Mutating a nanobody against a NERD domain-containing protein

The starting design was a 118-residue nanobody (VHH) modelled against a NERD domain-containing protein from Actinomycetes, possibly a single domain of it.

Target: MERRKHYWNGRWGRLARMDILVFEDAGTWVVEARDGGADGKSRWFELPDEDHALDCVRDLITLSKIDGWREL

Starting nanobody: EVQLVESGGGLVQPGGSLTLSCAASGFTITSYLMAWYRQAPGKKRELVAGVFLSGRAYYMDSVKGRFTISRDNAKNSVYLQMNSLRAEDTAVYYCAAQSLLGSRPSYWGQGTLVTVSS

Here is the predicted structure of the unmutated complex.
Amino acid sequence: MERRKHYWNGRWGRLARMDILVFEDAGTWVVEARDGGADGKSRWFELPDEDHALDCVRDLITLSKIDGWREL
Amino acid sequence: EVQLVESGGGLVQPGGSLTLSCAASGFTITSYLMAWYRQAPGKKRELVAGVFLSGRAYYMDSVKGRFTISRDNAKNSVYLQMNSLRAEDTAVYYCAAQSLLGSRPSYWGQGTLVTVSS
């Protein structure tokens, strides 16, 4: 599994930090929505290609209602 | 109690059609990415199709053009129309819900068996 993109909501700490990571593994694309930093809890989404993975990222960001997301 | 309940499975001849249904209770699917997975005997569970909140669908290549996923938020349900069925489509089909809003667990149904006899 190879990380392709990493987004961060610009907030710090276990209660406020959210990250969204995009991976590719042998043609399968996966999005991880992580709450609470490196030791936090994750939701996983499996998508058939990069375009759908990025659509998933957009939905996650939009529904978060948080300004300040940035690509790392 | 959160439940996803699949129905509509059965025995069908090659070239036939089935409609699978997935009814959600204990939560509303409006903020969930909904998907169908399948697991054939001796194989790992694999993605079949999914549908975003908008109703925009996506499909794995093996089913594209033959299967259609849809969601009906008013009925809190998701459907999989399966046409031109083949022996390799034989599997237990699972409905899955993954929240796009907040940190919530994924939900899975218990599955419905589809058998395509050749």

Numbering runs sequentially along each chain and follows no antibody scheme. The nanobody lay across a strand and a helix of the target. Along the strand, binder Leu33, Gln98 and Leu100 gathered around target Phe45, while the CDR3 backbone hydrogen-bonded to target Arg43. Framework residues Tyr37, Leu47 and Met60 of the binder covered target Glu46 and the nearby loop residue Pro48.

In CDR2, binder Tyr58 rested where the strand leads into the helix, Phe52 lay against the helix, and Arg56 formed a salt bridge with target Asp55. Binder Leu100 and Leu101 reached target Leu63 farther along. Every structure and every change in binding described here was computed, and none was checked by experiment.

Round 1. Leu100Tyr changed a CDR3 residue that sat against target Phe45, Leu60 and Leu63. The predicted effect was positive, and this variant became the current lead. Tyrosine kept those neighbours, added packing and a hydrogen bond with target Asp59, and made a backbone hydrogen bond to target Arg43. Its ring probably suited the hydrophobic patch while its hydroxyl served the polar edge.

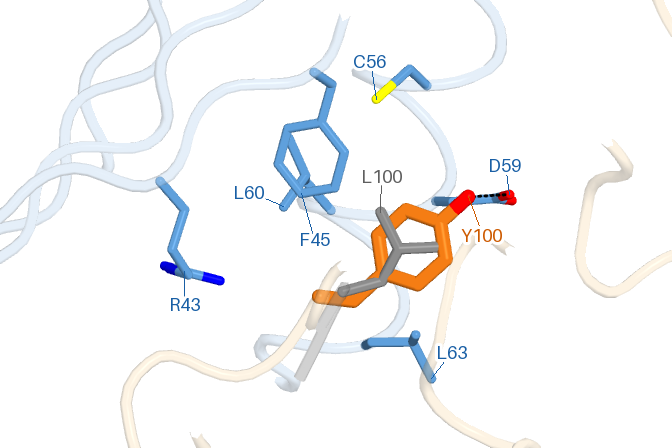
Leu100Tyr with target Arg43, Phe45, Cys56, Asp59, Leu60 and Leu63, showing the old side chain in gray, the new one in orange and target residues in blue. These views use one predicted model apiece and draw its polar contacts as dashes; some don't hold up in repeat predictions, and the text doesn't count them.

Round 2. Gln98Trp put a large aromatic group at a CDR3 position that touched target Phe45. It came out far behind the current lead in the prediction. Tryptophan still touched Phe45, and binder Tyr58 gained a hydrogen bond to the backbone of target Glu46, so the contacts did not explain the drop.

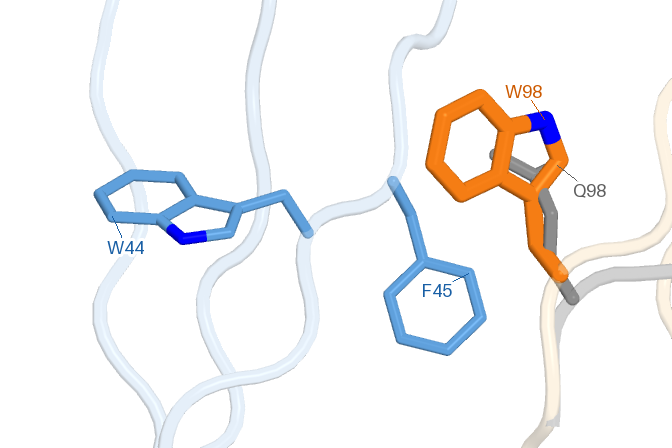
Gln98Trp beside target Trp44 and Phe45.

Round 3. Phe52His replaced the CDR2 ring lying against target Leu47, His52, Asp55 and Cys56. The mutation was predicted to strengthen binding and joined Tyr100 in the current lead. The binder's new histidine hydrogen-bonded to the target's own His52 and stayed against Asp55. Binder Leu53 also reached target Asp59, and binder Arg56 reached target His52. A smaller ring able to form hydrogen bonds seemed a better match for this polar face of the helix.

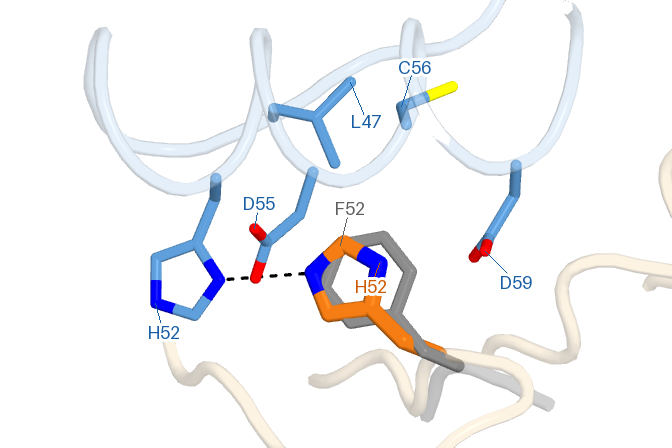
Phe52His with target Leu47, His52, Asp55, Cys56 and Asp59.

Round 4. Leu33Phe enlarged the CDR1 residue resting on target Phe45. The variant was far inferior by the score and was dropped. Phenylalanine touched target Leu47 as well as Phe45, so wider contact did not mean a better fit. The rigid ring may have been hard to accommodate.

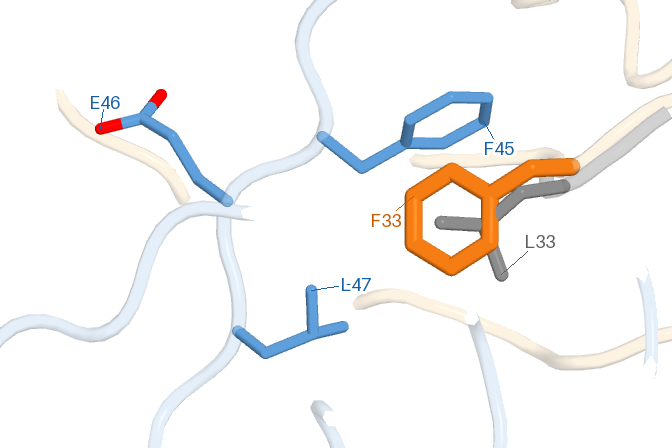
Leu33Phe near target Phe45, Glu46 and Leu47.

Round 5. Tyr100Lys exchanged the ring that contacted target Phe45, Asp59, Leu60 and Leu63 for a flexible, charged chain. This was expected to hurt badly. No reliable binding arrangement emerged, so new contacts could not be read. Burying a charge among hydrophobic residues probably cost more than nearby Asp59 could repay.

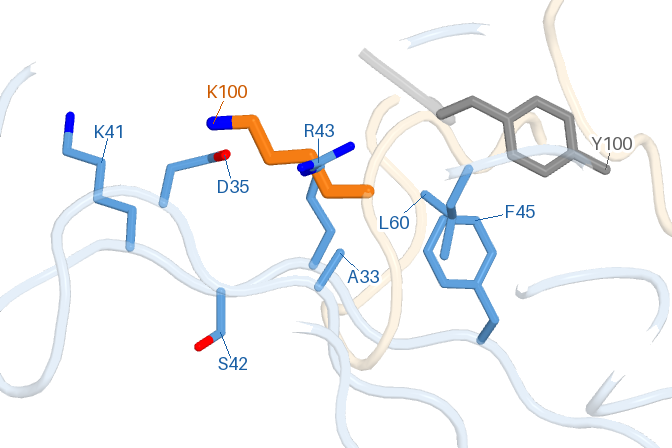
Tyr100Lys laid onto the earlier design's pose, with target Ala33, Asp35, Lys41, Ser42, Arg43, Phe45 and Leu60.

Round 6. Ser99Thr added a methyl group to a CDR3 residue whose backbone hydrogen-bonded to target Arg43. The prediction was essentially unchanged, and serine stayed. Threonine kept the bond and added some packing against Arg43, which apparently counted for little.

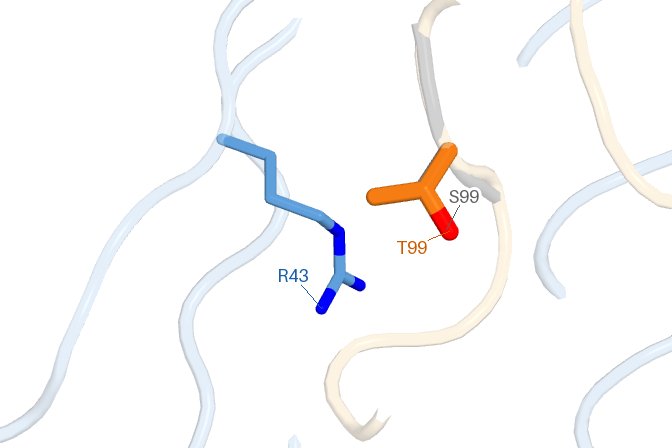
Ser99Thr next to target Arg43.

Round 7. Arg56His altered the CDR2 residue that formed salt bridges with target Asp51 and Asp55 and leaned on target His52. The predicted effect was negative. Histidine kept the packing but lost the salt bridges, and binder Leu53 lost touch with target Asp59. Being shorter and mostly uncharged, histidine was probably a poor partner for this acidic stretch.

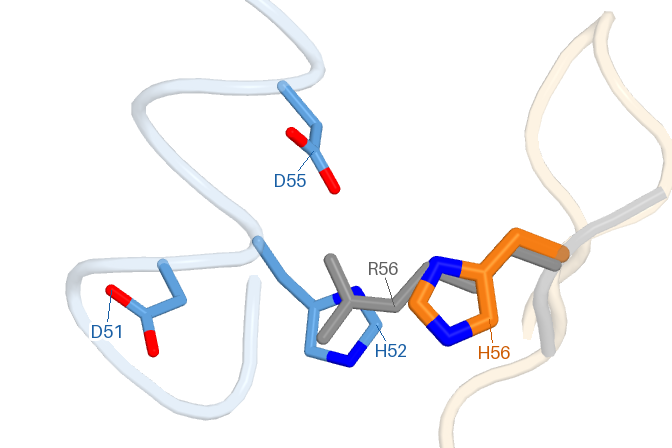
Arg56His with target Asp51, His52 and Asp55.

Round 8. Arg56Tyr placed a neutral aromatic residue where the same arginine met target Asp51, His52 and Asp55. It was predicted to weaken binding greatly, and the nanobody could not be placed with any certainty. As with histidine, the missing positive charge was a likely cause, perhaps compounded by the larger ring.

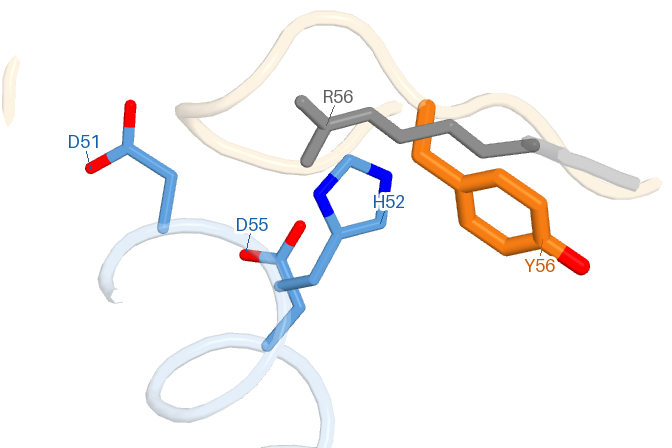
Arg56Tyr with target Asp51, His52 and Asp55.

Round 9. Tyr58Asn swapped the CDR2 ring covering target Leu47, Pro48 and His52 for a small amide. The variant came out far behind in the prediction, with no dependable model of the complex. Asparagine was probably too short and polar to replace a flat surface against leucine and proline.

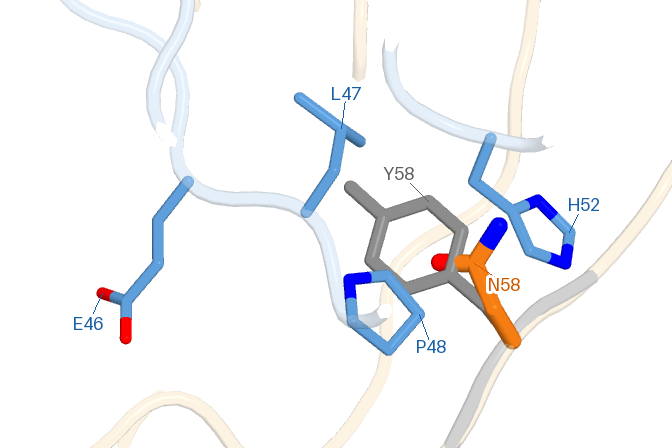
Tyr58Asn laid onto the earlier design's pose, with target Glu46, Leu47, Pro48 and His52.

Round 10. Arg56Lys substituted another basic residue for the arginine paired with target Asp51 and Asp55. It was about level by the score, so arginine remained. Lysine held the salt bridge to Asp55 and the contact with target His52, but did not pair with Asp51. Together with rounds 7 and 8, this suggested that a positive charge reaching Asp55 was what mattered most here.

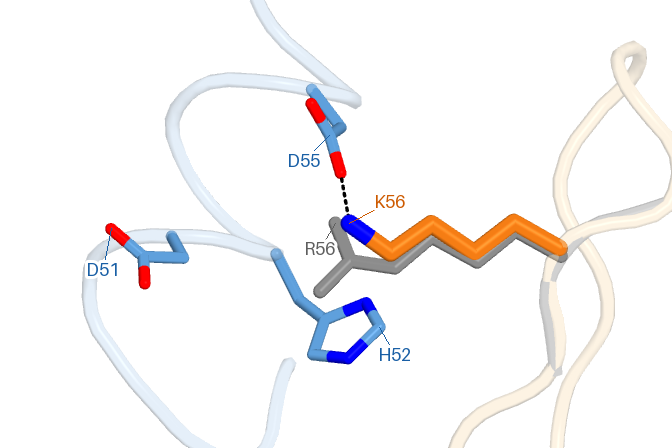
Arg56Lys with target Asp51, His52 and Asp55.

Round 11. Ser99Tyr introduced a ring at the position that held target Arg43 through its backbone. The predicted effect was strongly negative. Tyrosine only grazed target Arg43 and Phe45, and its backbone bond was gone, although binder Gly102 picked one up to Arg43 and binder Leu101 reached target Ser64. The added bulk may have pushed CDR3 into a less favorable shape.

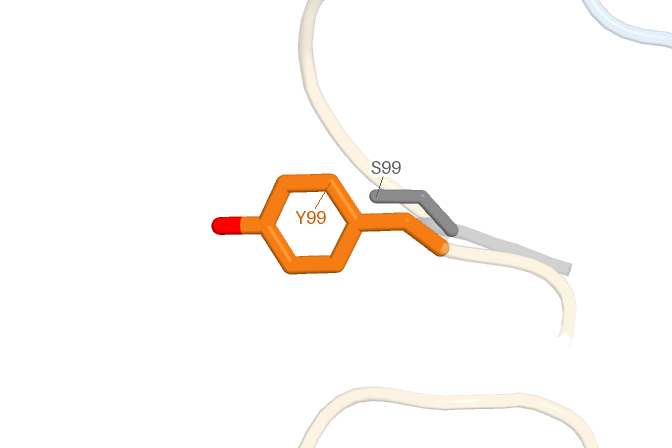
Ser99Tyr, with no target residue close enough to be drawn.

Round 12. Tyr100Arg put a long basic side chain in place of the tyrosine that lay on target Phe45, Leu60 and Leu63 and hydrogen-bonded to Asp59. It was far inferior by the score, and its placement on the target was uncertain. The parallel with lysine supported the inference that this hydrophobic patch tolerated a positive charge poorly.

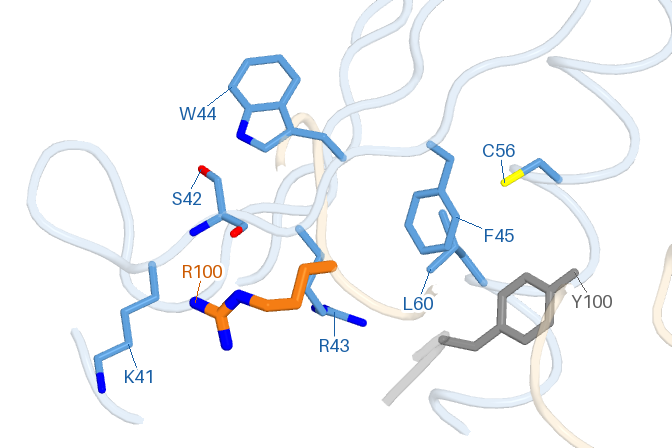
Tyr100Arg laid onto the earlier design's pose, with target Lys41, Ser42, Arg43, Trp44, Phe45, Cys56 and Leu60.

Round 13. His52Ser/Gln98Leu/Gly102Pro changed CDR2 and CDR3 together. Binder His52 had engaged target His52 and Asp55, Gln98 had touched target Phe45 and bonded to the backbone of Trp44, and Gly102 had only brushed target Asp35 and Arg43. The combination was expected to hurt and was not kept. The hydrogen bonds from positions 52 and 98 disappeared, as did the salt bridge from binder Arg56 to target Asp51. Leucine still met Phe45, and proline settled against Asp35 and Arg43. Lost polar contacts may have outweighed the new packing, but no single mutation could be blamed.

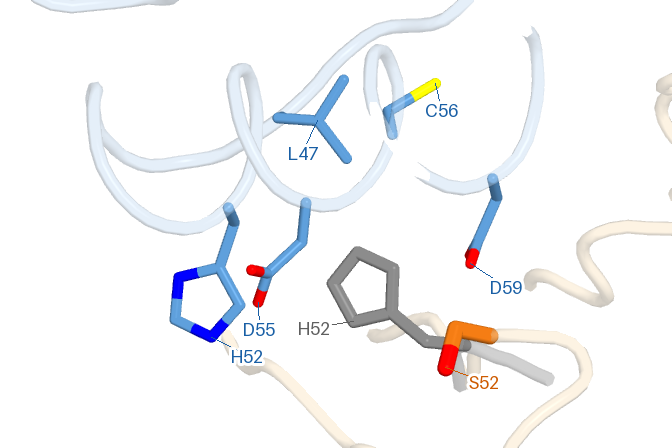
His52Ser with target Leu47, His52, Asp55, Cys56 and Asp59.

Round 14. Leu33Phe/Leu53Met/Tyr100Ala involved all three CDRs. Binder Leu33 had touched target Phe45, Leu53 had touched target Asp59 and Leu63, and Tyr100 had spanned both sites. The set was predicted to weaken binding sharply and gave no trustworthy complex. Leu33Phe had already fared badly alone, and alanine probably left a gap over the hydrophobic patch, but the individual contributions could not be separated.

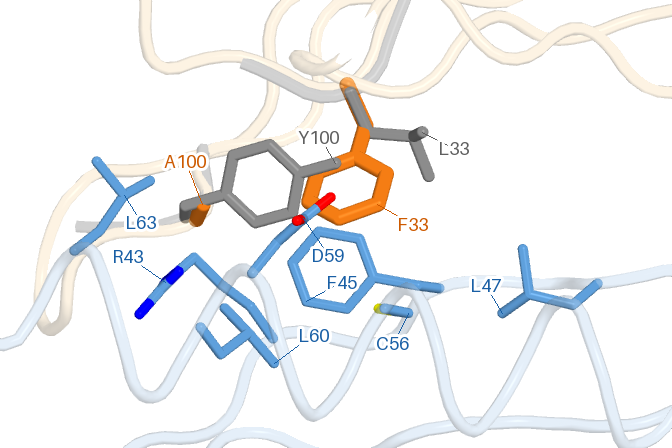
Tyr100Ala and Leu33Phe with target Arg43, Phe45, Leu47, Cys56, Asp59, Leu60 and Leu63.

Round 15. Ser99Ala removed the hydroxyl from the residue whose backbone bonded to target Arg43. The predicted effect was neutral, and the current lead stood. Alanine made only glancing contact with target Arg43 and Phe45, without the backbone bond, and binder Leu53 slipped off target Asp59. Neither the hydroxyl nor that bond appeared essential.

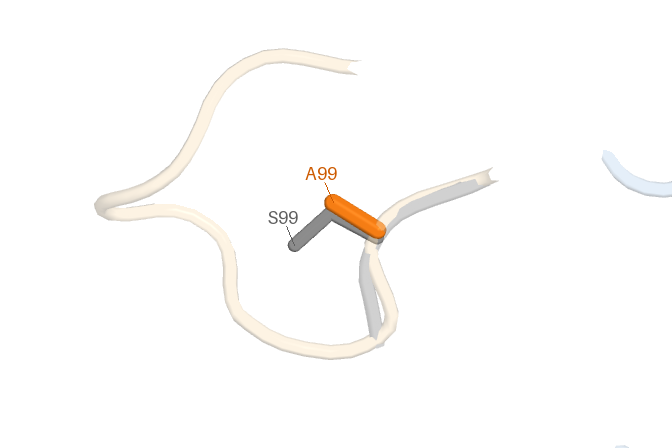
Ser99Ala, with no target residue near enough to be shown.

Round 16. Ser99Leu set a larger, branched hydrophobic group at that same position beside target Arg43. It came out far behind in the prediction, and no convincing binding mode was found. With serine, alanine and threonine tolerated but leucine and tyrosine not, size was the likeliest constraint.

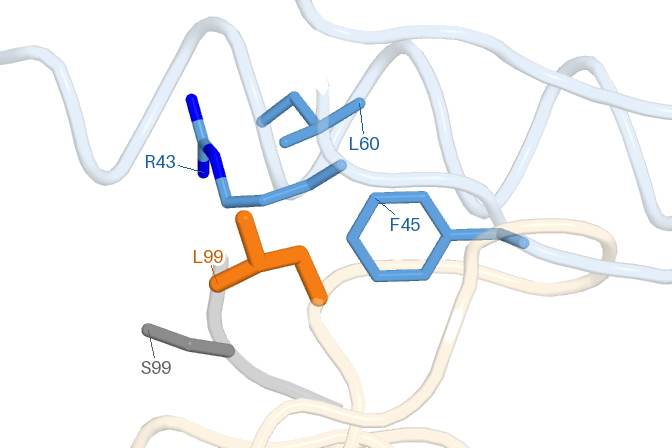
Ser99Leu laid onto the earlier design's pose, with target Arg43, Phe45 and Leu60.

Round 17. Leu53Gln put an amide at the CDR2 position lying against target Asp59 and Leu63. It was expected to hurt severely. Glutamine found no consistent partner on the target, suggesting that leucine's nonpolar contact with this end of the helix had helped seat the nanobody.

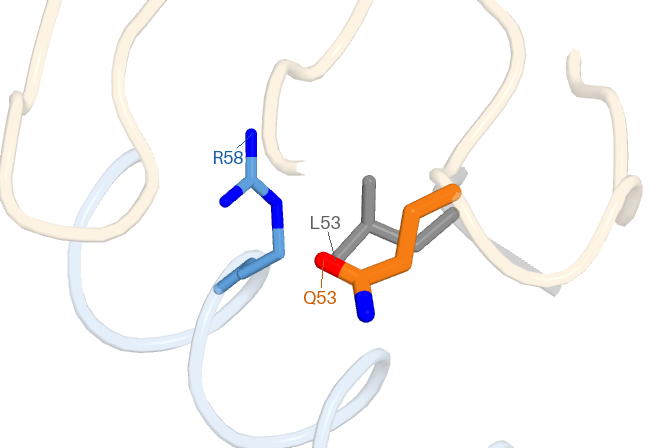
Leu53Gln with target Arg58, the old binder laid onto the new pose.

Round 18. Tyr58Phe/Tyr59Val/Tyr100Leu combined two CDR2 mutations with a return to the starting residue at position 100. Binder Tyr58 had covered target Leu47, Pro48 and His52, binder Tyr59 had made no lasting contact, and Tyr100 had met target Arg43, Phe45, Asp59, Leu60 and Leu63. The variant came out ahead in the prediction and became the current lead. Phe58 kept the same neighbours, and Val59 likewise had no regular partner. Leu100 retained the hydrophobic contacts and the backbone bond to Arg43 but gave up Asp59. These contacts did not explain the gain, which belonged to the set and did not show leucine alone to be better than tyrosine.

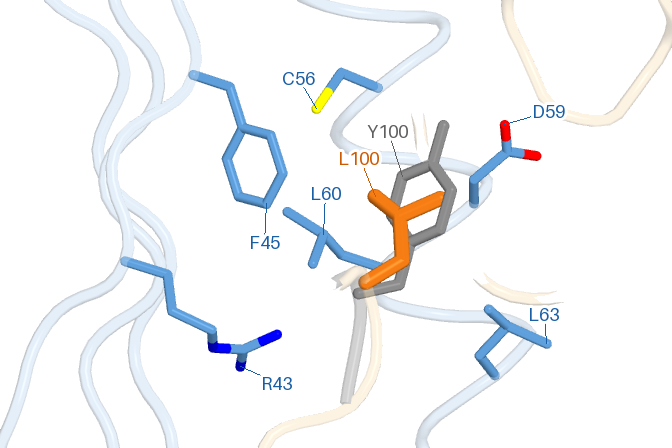
Tyr100Leu with target Arg43, Phe45, Cys56, Asp59, Leu60 and Leu63.

Round 19. Leu53Tyr/Ser99Asp/Gly102Asp added a ring and two negative charges. Binder Leu53 had rested on target Asp59 and Leu63, Ser99 had bonded to target Arg43, and Gly102 had skimmed target Asp35 and Arg43. The predicted effect was strongly negative, and the set was discarded. Yet Tyr53 kept leucine's partners, both aspartates made backbone bonds to Arg43, and binder Gln98 and Ser103 gained hydrogen bonds to the target's Trp44 backbone and Asp35, respectively. The contacts did not account for the loss, though repulsion from the target's acidic residues or crowding could have contributed.

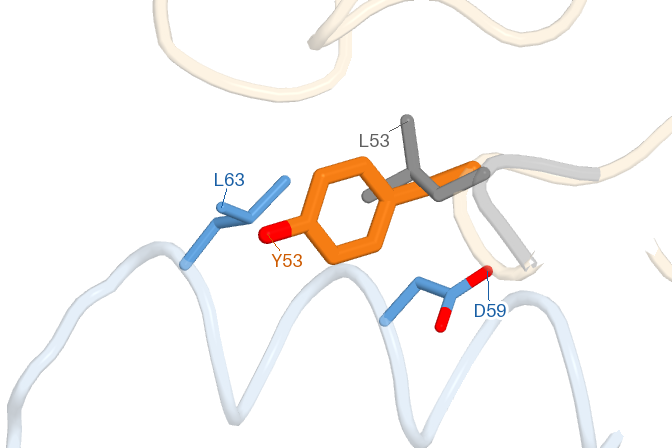
Leu53Tyr beside target Asp59 and Leu63.

The best design overall came from round 18 and differed from the start by Phe52His/Tyr58Phe/Tyr59Val. It was far superior to the starting nanobody by the score, and its interface was predicted with confidence.

Final nanobody: EVQLVESGGGLVQPGGSLTLSCAASGFTITSYLMAWYRQAPGKKRELVAGVHLSGRAFVMDSVKGRFTISRDNAKNSVYLQMNSLRAEDTAVYYCAAQSLLGSRPSYWGQGTLVTVSS

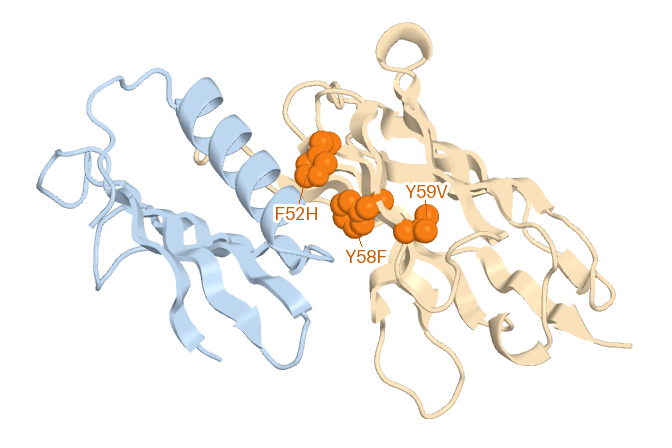
The whole final complex, with the target in pale blue, the binder in pale orange and the side chains that differ from the start as orange spheres.

The predictions favored a binder that covered the target's hydrophobic patch of Phe45, Leu60 and Leu63 with uncharged side chains. That meant leucine or tyrosine at binder position 100, supported by Leu33, Leu53 and Gln98. On the polar part of the helix, they favored histidine at binder position 52, hydrogen-bonding to target His52, and arginine or lysine at 56, pairing with target Asp55. Binder position 58 did best with an aromatic ring over target Leu47 and Pro48, while 99 suited a small neutral residue such as serine, alanine or threonine. Binder Val59 was supported only as part of a combination.

The changes to avoid in the binder, by these predictions, were a positive charge at 100, loss of the positive charge at 56, polar amides at 53 or 58, and extra bulk such as phenylalanine at 33, tryptophan at 98, or leucine or tyrosine at 99.